# Reading a Binding Site: An Antibody Fv Against a Photorhabdus Adhesin

The target is an adhesin from the bacterium Photorhabdus, shown here as a sequence that may be only one domain of the protein. Adhesins are surface proteins that bacteria use to attach to other cells and surfaces.

Target sequence: MDISIESSALTLETDGQLLDNQQGRILSEGATTVTSGQLDNTAGRLQSGGDMTVDTRGHWLANPRNTNPKGGQLLSGGHLTLRTGDINNTGGMIAADGKTTLTSTALNNTQGLDRLNGDTGAWAA

The binder is an antibody Fv, a heavy-chain and a light-chain variable domain. Residues are numbered sequentially along each chain, not by an antibody scheme.

Starting sequence: VH: EVKLLESGGGLVKPGGSLKLSCTASGITLTDYRMSWVRQIPEKRLEWVASIYNVSSIRYPDSVAGRFTISRDNVRNILYLQMSSLRSEDTALYYCARGLRFSYWGQGTLVTVSS VL: DIVMTQAAFSNPVTLGTSASISCRSTKSLEDLGLEDSLYWYLQKPGQSPQLLIYQLSNRASGVPNRFSSSGSGTDFTLRISRVEAEDVGVYYCAQKGLRSTTFGGGTKLEIK

Backbone model:
């Protein structure tokens, strides 16, 4: 899925259904609010220029690399709030320019990157 | 019809201070990341400050501690307070809106010279 | 730190032909997970910069499809098919992270 907008805000609601952004790009210059069921951002890019809120209504969030050249990227230009079930961030990147608040049932952050531009880090498996 | 306009540039001695302003017509700045980018005439561009909110303010090392970016969301104005100015700060200063720098002003010239 | 390098001039081109402008990073953007943080700007004579390409390959609003961008690792290219007179100017690449932006030195496109 490729969505790119120049508006001040992006709101995505899937009415409890899977949001599938595998290898996709969802990009916004302003704030982004996602309300979904499962969220699959494997090797995808979900990025906001402002605050980002993601609520998967207790369902899983996948942001891994798997066999792809790079992992999922879930990037907030402001604060990042995730309310999810289990999070798979194996080889992925979840980062914010502001505060990150995670409310989740479990987090797998093996080989995850939580730094942005100018900072480099690899997470050990 | 969408315009960003910088002001407050001028001639200042080394060690001096200036405060730049960026105003907007036809667009709001409030919900967007705003940035200052400078250009030495006919030379490179250099990013010098960005702000989204009080928890998201960034500077490169070249100006950190000397420049302060701020915004007045009620008046829809972006500011750059520059202090301890040096000759290498001489440049045309642009404001730019958004993560992508989708809108740029025309720039305001700052000259730091004895 | 990541440095973006461009040649100061392109080879002059004939109107209607294609041009390529190169940008190179000192570190692999792919290895850092930053490949999609590459941007291109055009500064026409006497004007402010304008956005051409964001996040590696997306054209900004109003940019003709004769502009395209690609690349990976350390090497990135802006291609302009069917060069027109209004394409004259300086082309800057930039690496834009969430917290900072680094510009290349700019490449001046010249028409024969």
């Amino acid at each position: 899925m490729d969505i790119s907008i120049e508006s001040s805000a992006l709101t995505l609601e899937t009415d409890g259904q899977l949001l599938d952004n595998q290898q996709g790009r969802i990009l916004s210059e302003g704030a982004t609010t996602v309300t979904s069921g499962q969220l699959d951002n494997t090797a995808g890019r979900l990025q906001s220029g402002g605050d980002m809120t993601v609520d998967t209504r207790g369902h899983w969030l996948a942001n891994p690399r798997n066999t792809n050249p790079k992992g999922g990227q879930l990037l907030s230009g402001g604060h990042l709030t995730l309310r999810t079930g289990d999070i798979n961030n194996t080889g992925g990147m979840i980062a914010a320019d502001g505060k990150t608040t995670l409310t989740s049932t479990a987090l797998n952050n093996t080989q995850g990157l939580d730094r942005l531009n100018g900072d480099t880090g690899a997470w050990a498996a | 019809e969408v315009k960003l306009l910088e002001s407050g540039g001028g001639l200042v001695k080394p060690g001096g201070s200036l405060k730049l302003s960026c105003t907007a017509s036809g667009i709001t700045l409030t919900d967007y990341r705003m940035s200052w980018v400078r250009q030495i005439p006919e030379k490179r561009l250099e990013w010098v400050a960005s702000i989204y909110n009080v928890s998201s303010i960034r500077y490169p090392d070249s100006v950190a501690g000397r420049f302060t970016i701020s915004r007045d969301n009620v008046r829809n104005i972006l500011y750059l307070q520059m202090s301890s100015l040096r000759s290498e700060d001489t440049a045309l200063y642009y404001c730019a809106r958004g993560l992508r720098f989708s809108y740029w002003g025309q720039g305001t010239l700052v000259t730091v010279s004895s | 730190d990541i440095v973006m390098t461009q040649a100061a001039f392109s080879n002059p081109v004939t109107l209607g032909t294609s041009a390529s402008i190169s940008c190179r990073s000192t570190k692999s953007l792919e290895d850092l997970g930053l490949e999609d943080s590459l941007y291109w700007y055009l500064q026409k004579p006497g004007q402010s910069p304008q956005l051409l390409i964001y996040q590696l390959s997306n054209r900004a609003s109003g940019v003709p499809n004769r502009f395209s961008s690609s690349g990976s690792g350390t090497d990135f290219t802006l291609r302009i098919s069917r060069v027109e007179a209004e394409d004259v100017g300086v082309y800057y690449c930039a690496q834009k992270g969430l917290r900072s932006t680094t510009f290349g030195g700019g490449t001046k496109l010249e028409i024969k």

The site spans strands and loops of the target. It mixes acidic residues (Glu6, Glu29, Asp97), basic ones (Arg25, Arg45, Lys70), glycine-rich loops (Gly49, Gly50, Gly77, Gly78) and nonpolar patches (Leu27, Ala95, Ala96). The heavy chain covers the glycine loops and Glu29, the light chain covers the basic residues, and both chains meet at Asp97.

All structures and affinity outcomes below are computed; no laboratory binding measurement supports them. Each mutant is compared with the parent sequence, meaning the best design so far.

## 1. Heavy-chain Tyr52Asn / light-chain Arg99Asn

Here's what heavy-chain Tyr52Asn / light-chain Arg99Asn does to this binder: it is predicted to lower affinity by a large margin. In the parent sequence, heavy-chain Tyr52, in CDR-H2, packs against target Gly50, Asp51 and Gly78 and hydrogen-bonds to the backbone of Asp51. Light-chain Arg99, in CDR-L3, forms a salt bridge with target Asp97 and hydrogen-bonds to the backbone of Ala96. Neither asparagine is placed reliably in the model. Asparagine lacks both tyrosine's ring and arginine's charge, which probably matters, but the two edits cannot be separated here. The parent sequence is retained.

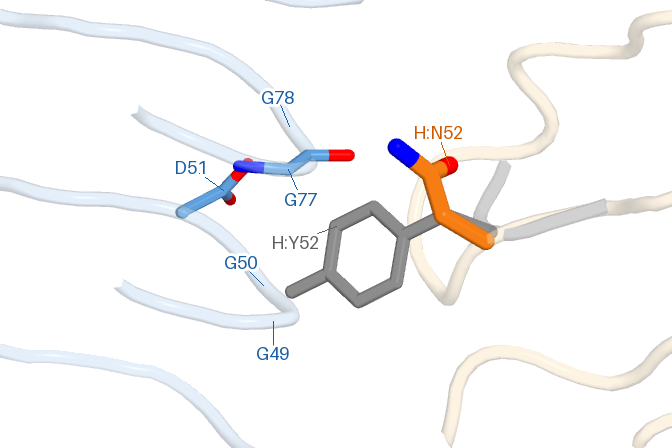
Heavy-chain Tyr52Asn laid onto the earlier design's pose, with the old side chain gray, the new one orange and target residues Gly49, Gly50, Asp51, Gly77 and Gly78 blue. Here and below, any dashes link polar atoms that lie close in one sampled model; the description keeps to bonds found in a majority of the models.

## 2. Heavy-chain Tyr32Phe / Arg33Leu

Heavy-chain Tyr32Phe / Arg33Leu within the binding region of the binder is predicted to disfavor binding to the target. Both residues sit in CDR-H1. Tyr32 packs on target Ser7, Ser8 and Glu29 and hydrogen-bonds to the backbone of Ser8. Arg33 forms a salt bridge with Asp97 and hydrogen-bonds to the backbone of Gly77. The new side chains have no dependable modelled position. The pair removes a hydroxyl and a positive charge, a likely reason for the loss, though the share of each is unknown. The parent sequence remains in place.

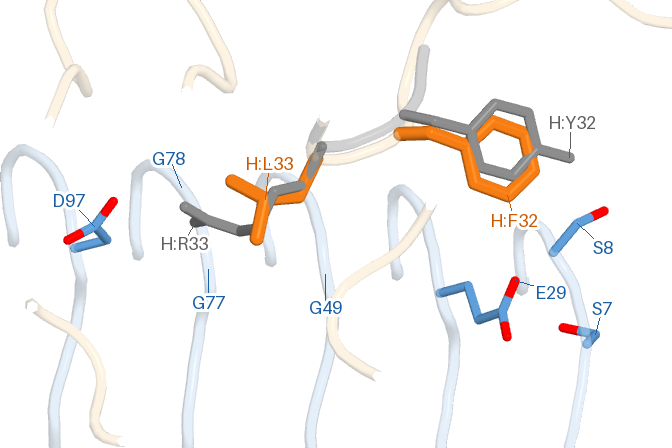
Heavy-chain Tyr32Phe / Arg33Leu near target residues Ser7, Ser8, Glu29, Gly49, Gly77, Gly78 and Asp97.

## 3. Light-chain Gln55Leu

Light-chain Gln55Leu may render the binder, relative to the parent sequence, more potent at binding the target, by prediction. In CDR-L2, Gln55 packs on target Leu27 and hydrogen-bonds to Gln47. Leu55 gives up that hydrogen bond, keeps the Leu27 contact and adds packing on Arg45. Nearby, light-chain Asp36 loses its contacts with Arg45, while light-chain Ser37 gains a hydrogen bond to it. A nonpolar side chain beside Leu27 plausibly suits this spot better than a polar amide. Leu55 is carried forward.

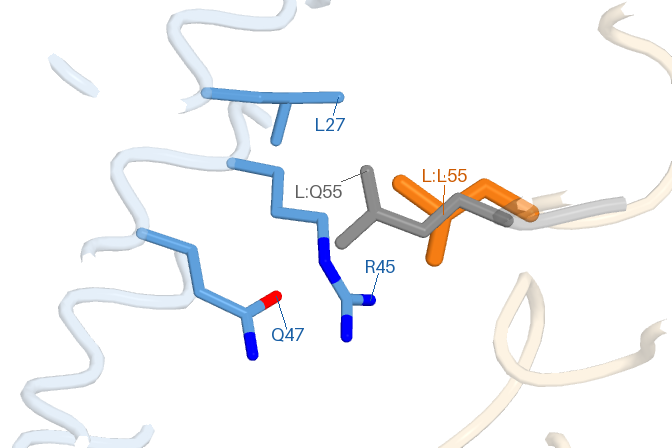
Light-chain Gln55Leu beside target residues Leu27, Arg45 and Gln47.

## 4. Heavy-chain Tyr52Asn

Here's what heavy-chain Tyr52Asn does to this binder: it is predicted to lower affinity. This mutant tests the CDR-H2 edit without the light-chain change. Tyr52 packs on target Gly50 and Gly78 and hydrogen-bonds to the backbone of Asp51; Asn52 keeps none of these, making a single hydrogen bond to the backbone of Gly77. New contacts from heavy-chain Val54 to His79 and heavy-chain Ser56 to the backbone of Asp97 do not appear to compensate. The smaller side chain, with no aromatic ring, probably covers the glycine loops less well. The edit is dropped.

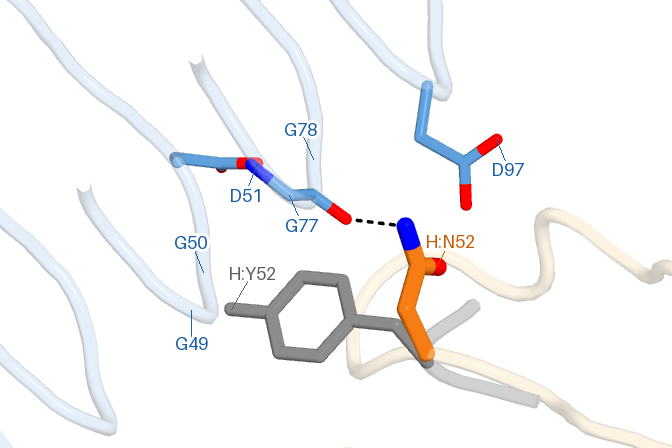
Heavy-chain Tyr52Asn near target residues Gly49, Gly50, Asp51, Gly77, Gly78 and Asp97.

## 5. Heavy-chain Tyr52Val

Heavy-chain Tyr52Val within the binding region of the binder is predicted to disfavor binding to the target strongly. The same tyrosine, with its packing on Gly50 and Gly78 and its hydrogen bond to the backbone of Asp51, gives way to a small, branched, nonpolar residue. The model offers no reliable placement for Val52, so its contacts cannot be read. Like asparagine, valine is smaller than tyrosine and has no ring; unlike asparagine, its side chain cannot hydrogen-bond, which may explain the heavier predicted cost. Tyr52 stays.

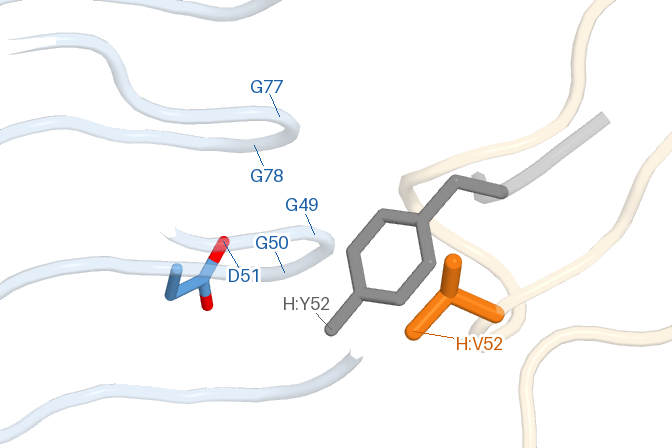
Heavy-chain Tyr52Val near target residues Gly49, Gly50, Asp51, Gly77 and Gly78.

## 6. Light-chain Leu98Asn

Light-chain Leu98Asn may render the binder, relative to the parent sequence, much less potent at binding the target, according to the prediction. Leu98, in CDR-L3, packs on target Ala95, Ala96 and Asp97. No trustworthy pose is available for Asn98. Two of the three neighbors are nonpolar alanines, so a polar amide is probably a poor substitute for leucine here. The parent sequence is unchanged.

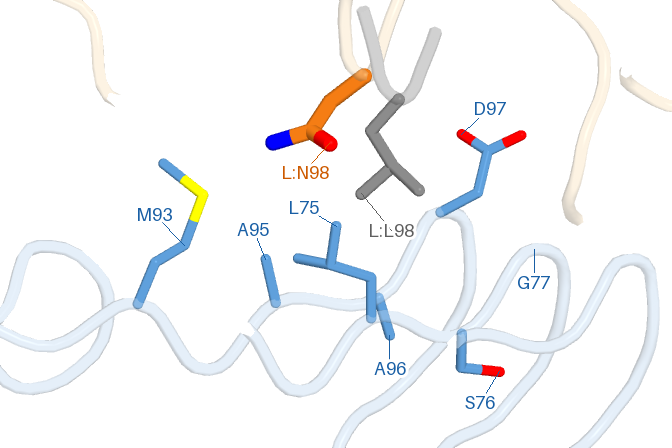
Light-chain Leu98Asn laid onto the earlier design's pose, with target residues Leu75, Ser76, Gly77, Met93, Ala95, Ala96 and Asp97.

## 7. Heavy-chain Arg33Glu

Here's what heavy-chain Arg33Glu does to this binder: it is predicted to lower affinity greatly. Arg33 forms a salt bridge with target Asp97 and hydrogen-bonds to the backbone of Gly77. The position of Glu33 is uncertain in the model, but its charge is not in doubt: the edit sets a negative side chain where a positive one faced an aspartate. Repulsion in place of attraction is the likely reason for the loss. Arg33 is kept.

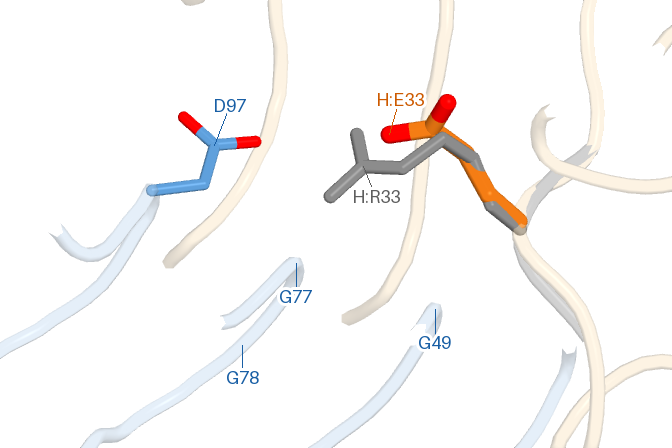
Heavy-chain Arg33Glu laid onto the earlier design's pose, with target residues Gly49, Gly77, Gly78 and Asp97.

## 8. Heavy-chain Asp31Gly / light-chain Asp36Glu

Heavy-chain Asp31Gly / light-chain Asp36Glu within the binding region of the binder is predicted to favor binding to the target. Heavy-chain position 31, in CDR-H1, makes only marginal contact with target Glu29 and Gly30, and glycine leaves that nearly unchanged while also grazing Ser8. In CDR-L1, Asp36 forms a salt bridge with Lys70; Glu36 bridges both Arg25 and Lys70. Heavy-chain Tyr32 also gains a hydrogen bond to the backbone of Ser8. The longer acid may reach the two basic residues better, but the gain belongs to the pair, since neither edit is tested alone. Both are carried forward.

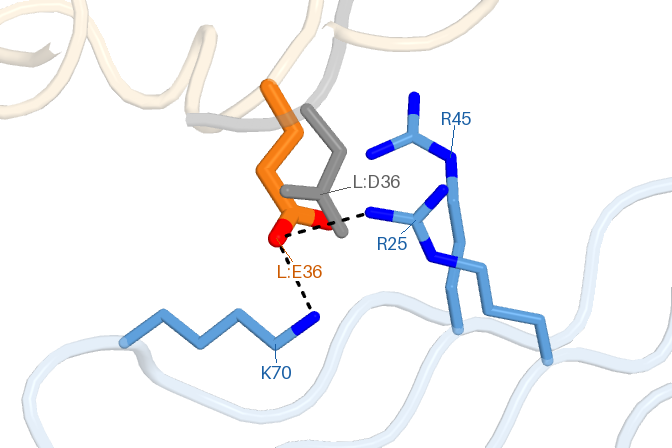
Light-chain Asp36Glu near target residues Arg25, Arg45 and Lys70.

## 9. Heavy-chain Tyr32Trp

Heavy-chain Tyr32Trp may render the binder, relative to the parent sequence, less potent at binding the target, by prediction. Tyr32 now hydrogen-bonds to the backbones of target Glu6 and Ser8 and packs on Ser7, Ser8 and Glu29. Trp32 retains the packing and extends it to Glu6, but both hydrogen bonds disappear. Elsewhere, light-chain Glu36 loses its salt bridge with Lys70, while light-chain Glu35 gains one. Losing the tyrosine hydroxyl is a plausible reason for the decline, and phenylalanine, in the earlier double mutant, lacks it too. Tyr32 stays.

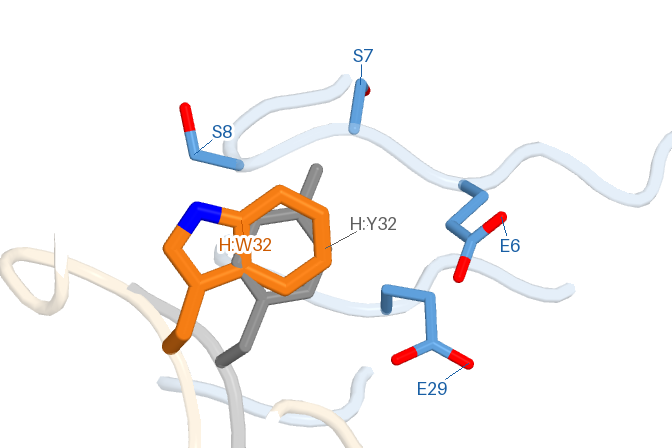
Heavy-chain Tyr32Trp near target residues Glu6, Ser7, Ser8 and Glu29.

## 10. Heavy-chain Leu99Ile

Here's what heavy-chain Leu99Ile does to this binder: it is predicted to raise affinity. Leu99, in CDR-H3, packs on target Gln47 and Gly49, and its own backbone hydrogen-bonds to Glu29. Ile99 keeps the backbone bond and the Gly49 contact but loses the packing on Gln47. The two side chains are equally nonpolar and differ only in branching, so the contacts do not explain the improvement. Ile99 joins the parent sequence.

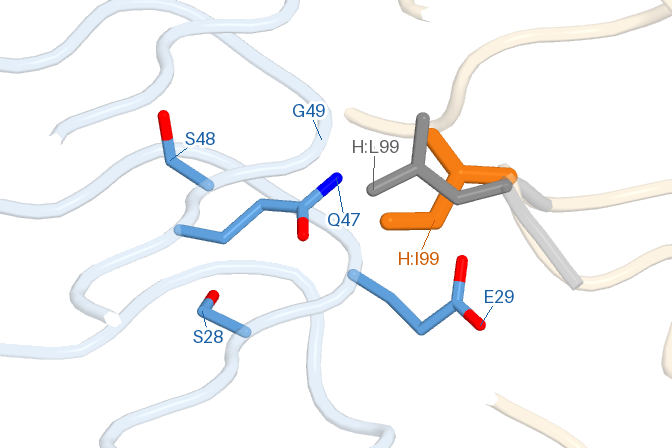
Heavy-chain Leu99Ile near target residues Ser28, Glu29, Gln47, Ser48 and Gly49.

## 11. Light-chain Asn58Leu

Light-chain Asn58Leu within the binding region of the binder is predicted to favor binding to the target. In CDR-L2, Asn58 hydrogen-bonds to target Arg25. Leu58 exchanges this for packing on Asp2 and Arg25. On the heavy chain, Ser56 gains a hydrogen bond to the backbone of Gly77, Ile99 packs on Leu27, and Arg100 forms a salt bridge with Glu6. Leucine's larger nonpolar surface may help, though its two neighbors are charged and the distant gains are not clearly its doing. Leu58 is carried forward.

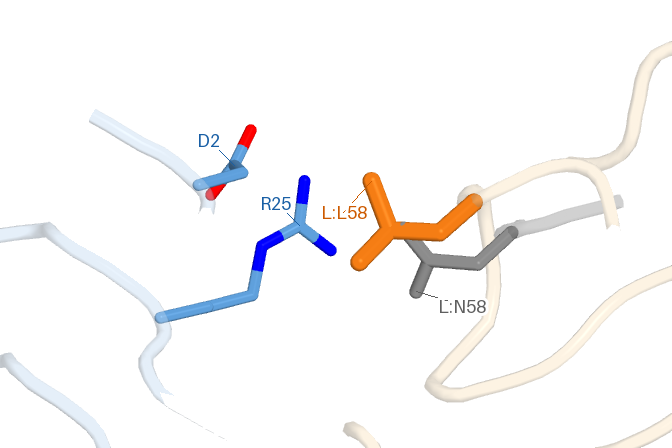
Light-chain Asn58Leu beside target residues Asp2 and Arg25.

## 12. Heavy-chain Arg100Lys

Heavy-chain Arg100Lys may render the binder, relative to the parent sequence, more potent at binding the target, as predicted. In CDR-H3, Arg100 hydrogen-bonds to target Ser4, bridges Glu6 and Glu29, and packs on Leu27 and Glu29. Lys100 keeps the Ser4 bond, the Glu6 bridge and the Leu27 packing; it loses the salt bridge to Glu29 but gains a backbone hydrogen bond to that residue. Conserved positive charge fits this acidic corner, yet the contacts do not show why lysine should surpass arginine. Lys100 is adopted.

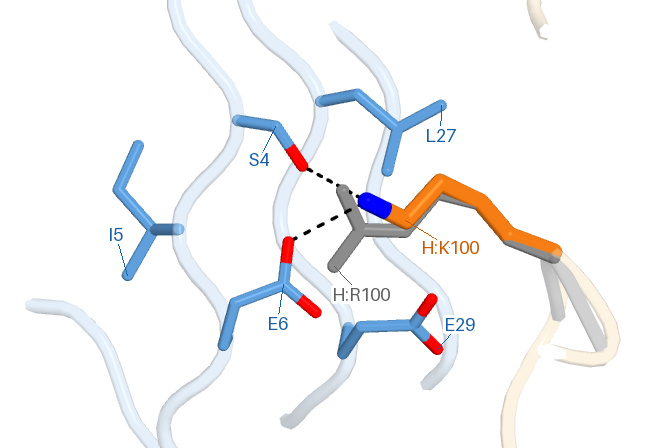
Heavy-chain Arg100Lys near target residues Ser4, Ile5, Glu6, Leu27 and Glu29.

## 13. Light-chain Gly33Glu

Here's what light-chain Gly33Glu does to this binder: it is predicted to keep affinity about unchanged. Gly33, in CDR-L1, offers a backbone hydrogen bond to target Gln73. Glu33 packs on Leu113 instead, and the neighboring light-chain Leu34 takes over the backbone bond. Light-chain Glu35 gives up its salt bridge with Arg65 and its contacts with Lys70 and Gln73 for packing on Leu75 and Met93. Gains and losses may roughly cancel. The parent sequence keeps Gly33.

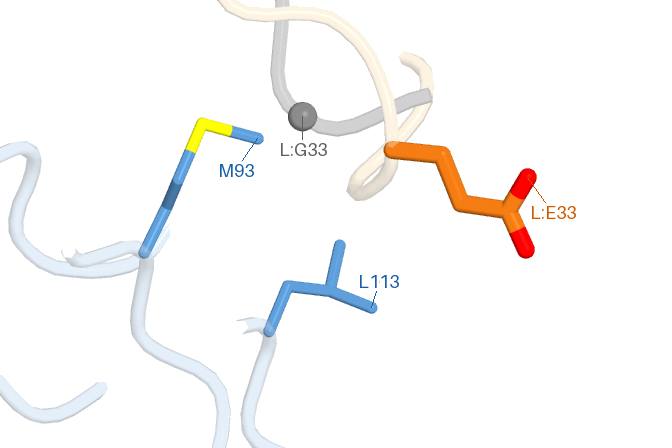
Light-chain Gly33Glu near target residues Met93 and Leu113.

## 14. Heavy-chain Gly98Asn

Heavy-chain Gly98Asn within the binding region of the binder is predicted to disfavor binding to the target strongly. Gly98, in CDR-H3, only grazes target Glu29, and so does Asn98. The differences lie around it: heavy-chain Ile99 and Lys100 both lose their packing on Leu27, and heavy-chain Tyr32 loses its hydrogen bond to the backbone of Glu6. A new salt bridge from heavy-chain Arg97 to Glu29 does not seem to make up for this. Adding a side chain where glycine has none may disturb the loop. Gly98 is kept.

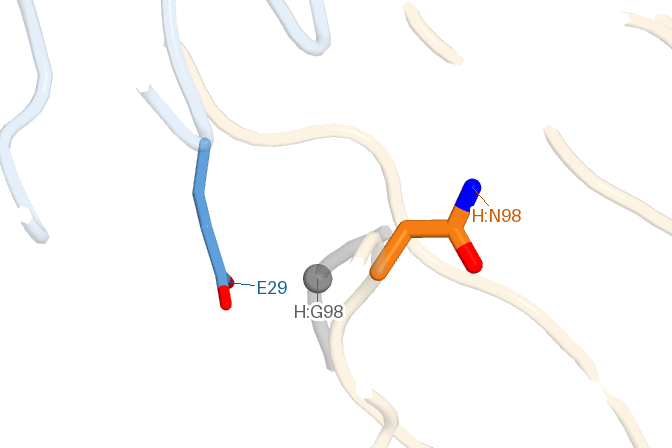
Heavy-chain Gly98Asn beside target residue Glu29.

## 15. Heavy-chain Arg33Lys

Heavy-chain Arg33Lys may render the binder, relative to the parent sequence, about equally potent at binding the target, by prediction. Arg33 has its salt bridge with target Asp97 and its hydrogen bond to the backbone of Gly77; Lys33 shows only slight contact with Gly49 and Asp97. Judged by contacts alone, a loss might be expected. Lysine does preserve the positive charge near Asp97, which may be why it is tolerated where glutamate is not. With no predicted gain, Arg33 remains.

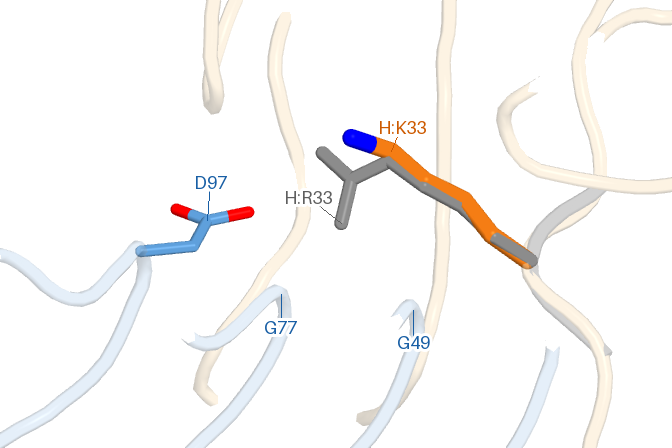
Heavy-chain Arg33Lys near target residues Gly49, Gly77 and Asp97.

## 16. Light-chain Tyr54Lys

Here's what light-chain Tyr54Lys does to this binder: it is predicted to leave affinity about the same. Tyr54 is a framework residue that packs on target Ser4. Lys54 keeps that packing and adds a hydrogen bond to Ser4, while heavy-chain Lys100 gains a salt bridge with Glu29. Against this, heavy-chain Arg58 loses packing on Asp97, heavy-chain Ile99 loses packing on Gln47, and light-chain Glu35 loses its bridge to Arg65. These shifts may offset one another. Tyr54 stays.

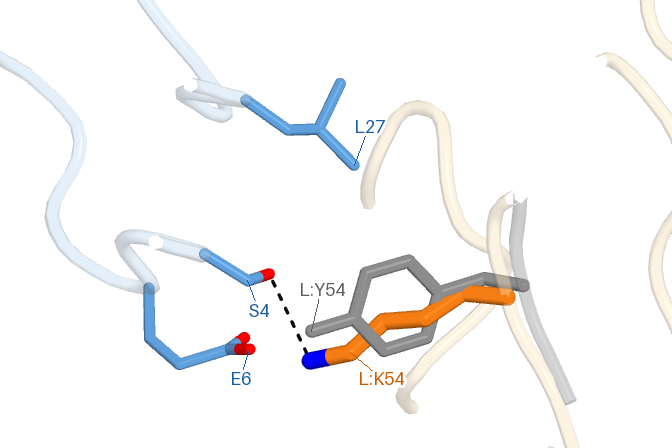
Light-chain Tyr54Lys near target residues Ser4, Glu6 and Leu27.

## The best design

The best design is the parent sequence left after the Tyr54Lys mutant. It carries heavy-chain Asp31Gly, Leu99Ile and Arg100Lys with light-chain Asp36Glu, Gln55Leu and Asn58Leu, and its predicted affinity is far better than that of the starting sequence.

Final sequence: VH: EVKLLESGGGLVKPGGSLKLSCTASGITLTGYRMSWVRQIPEKRLEWVASIYNVSSIRYPDSVAGRFTISRDNVRNILYLQMSSLRSEDTALYYCARGIKFSYWGQGTLVTVSS VL: DIVMTQAAFSNPVTLGTSASISCRSTKSLEDLGLEESLYWYLQKPGQSPQLLIYLLSLRASGVPNRFSSSGSGTDFTLRISRVEAEDVGVYYCAQKGLRSTTFGGGTKLEIK

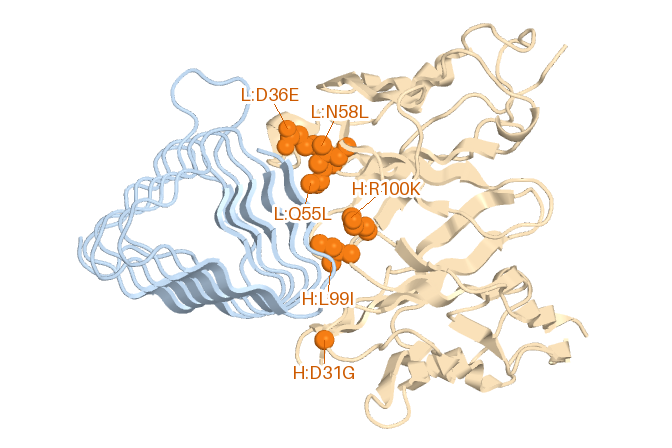
The whole final complex, with the target pale blue, the binder pale orange and the side chains that differ from the start shown as orange spheres.

## What this target wants from a binder

The predictions favor a heavy chain that keeps Tyr52 over the glycine loops: both smaller replacements, asparagine and valine, are costly. They favor tyrosine at heavy-chain 32, where tryptophan alone does worse and phenylalanine fares badly only in company with another edit. Heavy-chain 33, facing Asp97, needs a positive charge; arginine and lysine score alike, glutamate is to be avoided, and leucine is seen only in a losing pair. Light-chain Arg99 meets the same aspartate, but its importance is inferred from contacts and one double mutant.

In CDR-H3, the predictions favor glycine at 98, isoleucine at 99 and lysine at 100, near Glu6 and Leu27. On the light chain, they favor leucine at 55, beside Leu27, and at 58, beside Arg25. Leucine also belongs at 98, against Ala95 and Ala96, where asparagine is strongly disfavored. An acid at light-chain 36 suits Arg25 and Lys70, with glutamate perhaps better than aspartate, though that gain is shared with heavy-chain Asp31Gly. Light-chain 33 and 54 look tolerant of the single changes tried. Contact counting alone would mislead here: Arg33Lys loses contacts without a predicted penalty, and Leu99Ile improves the prediction while losing one.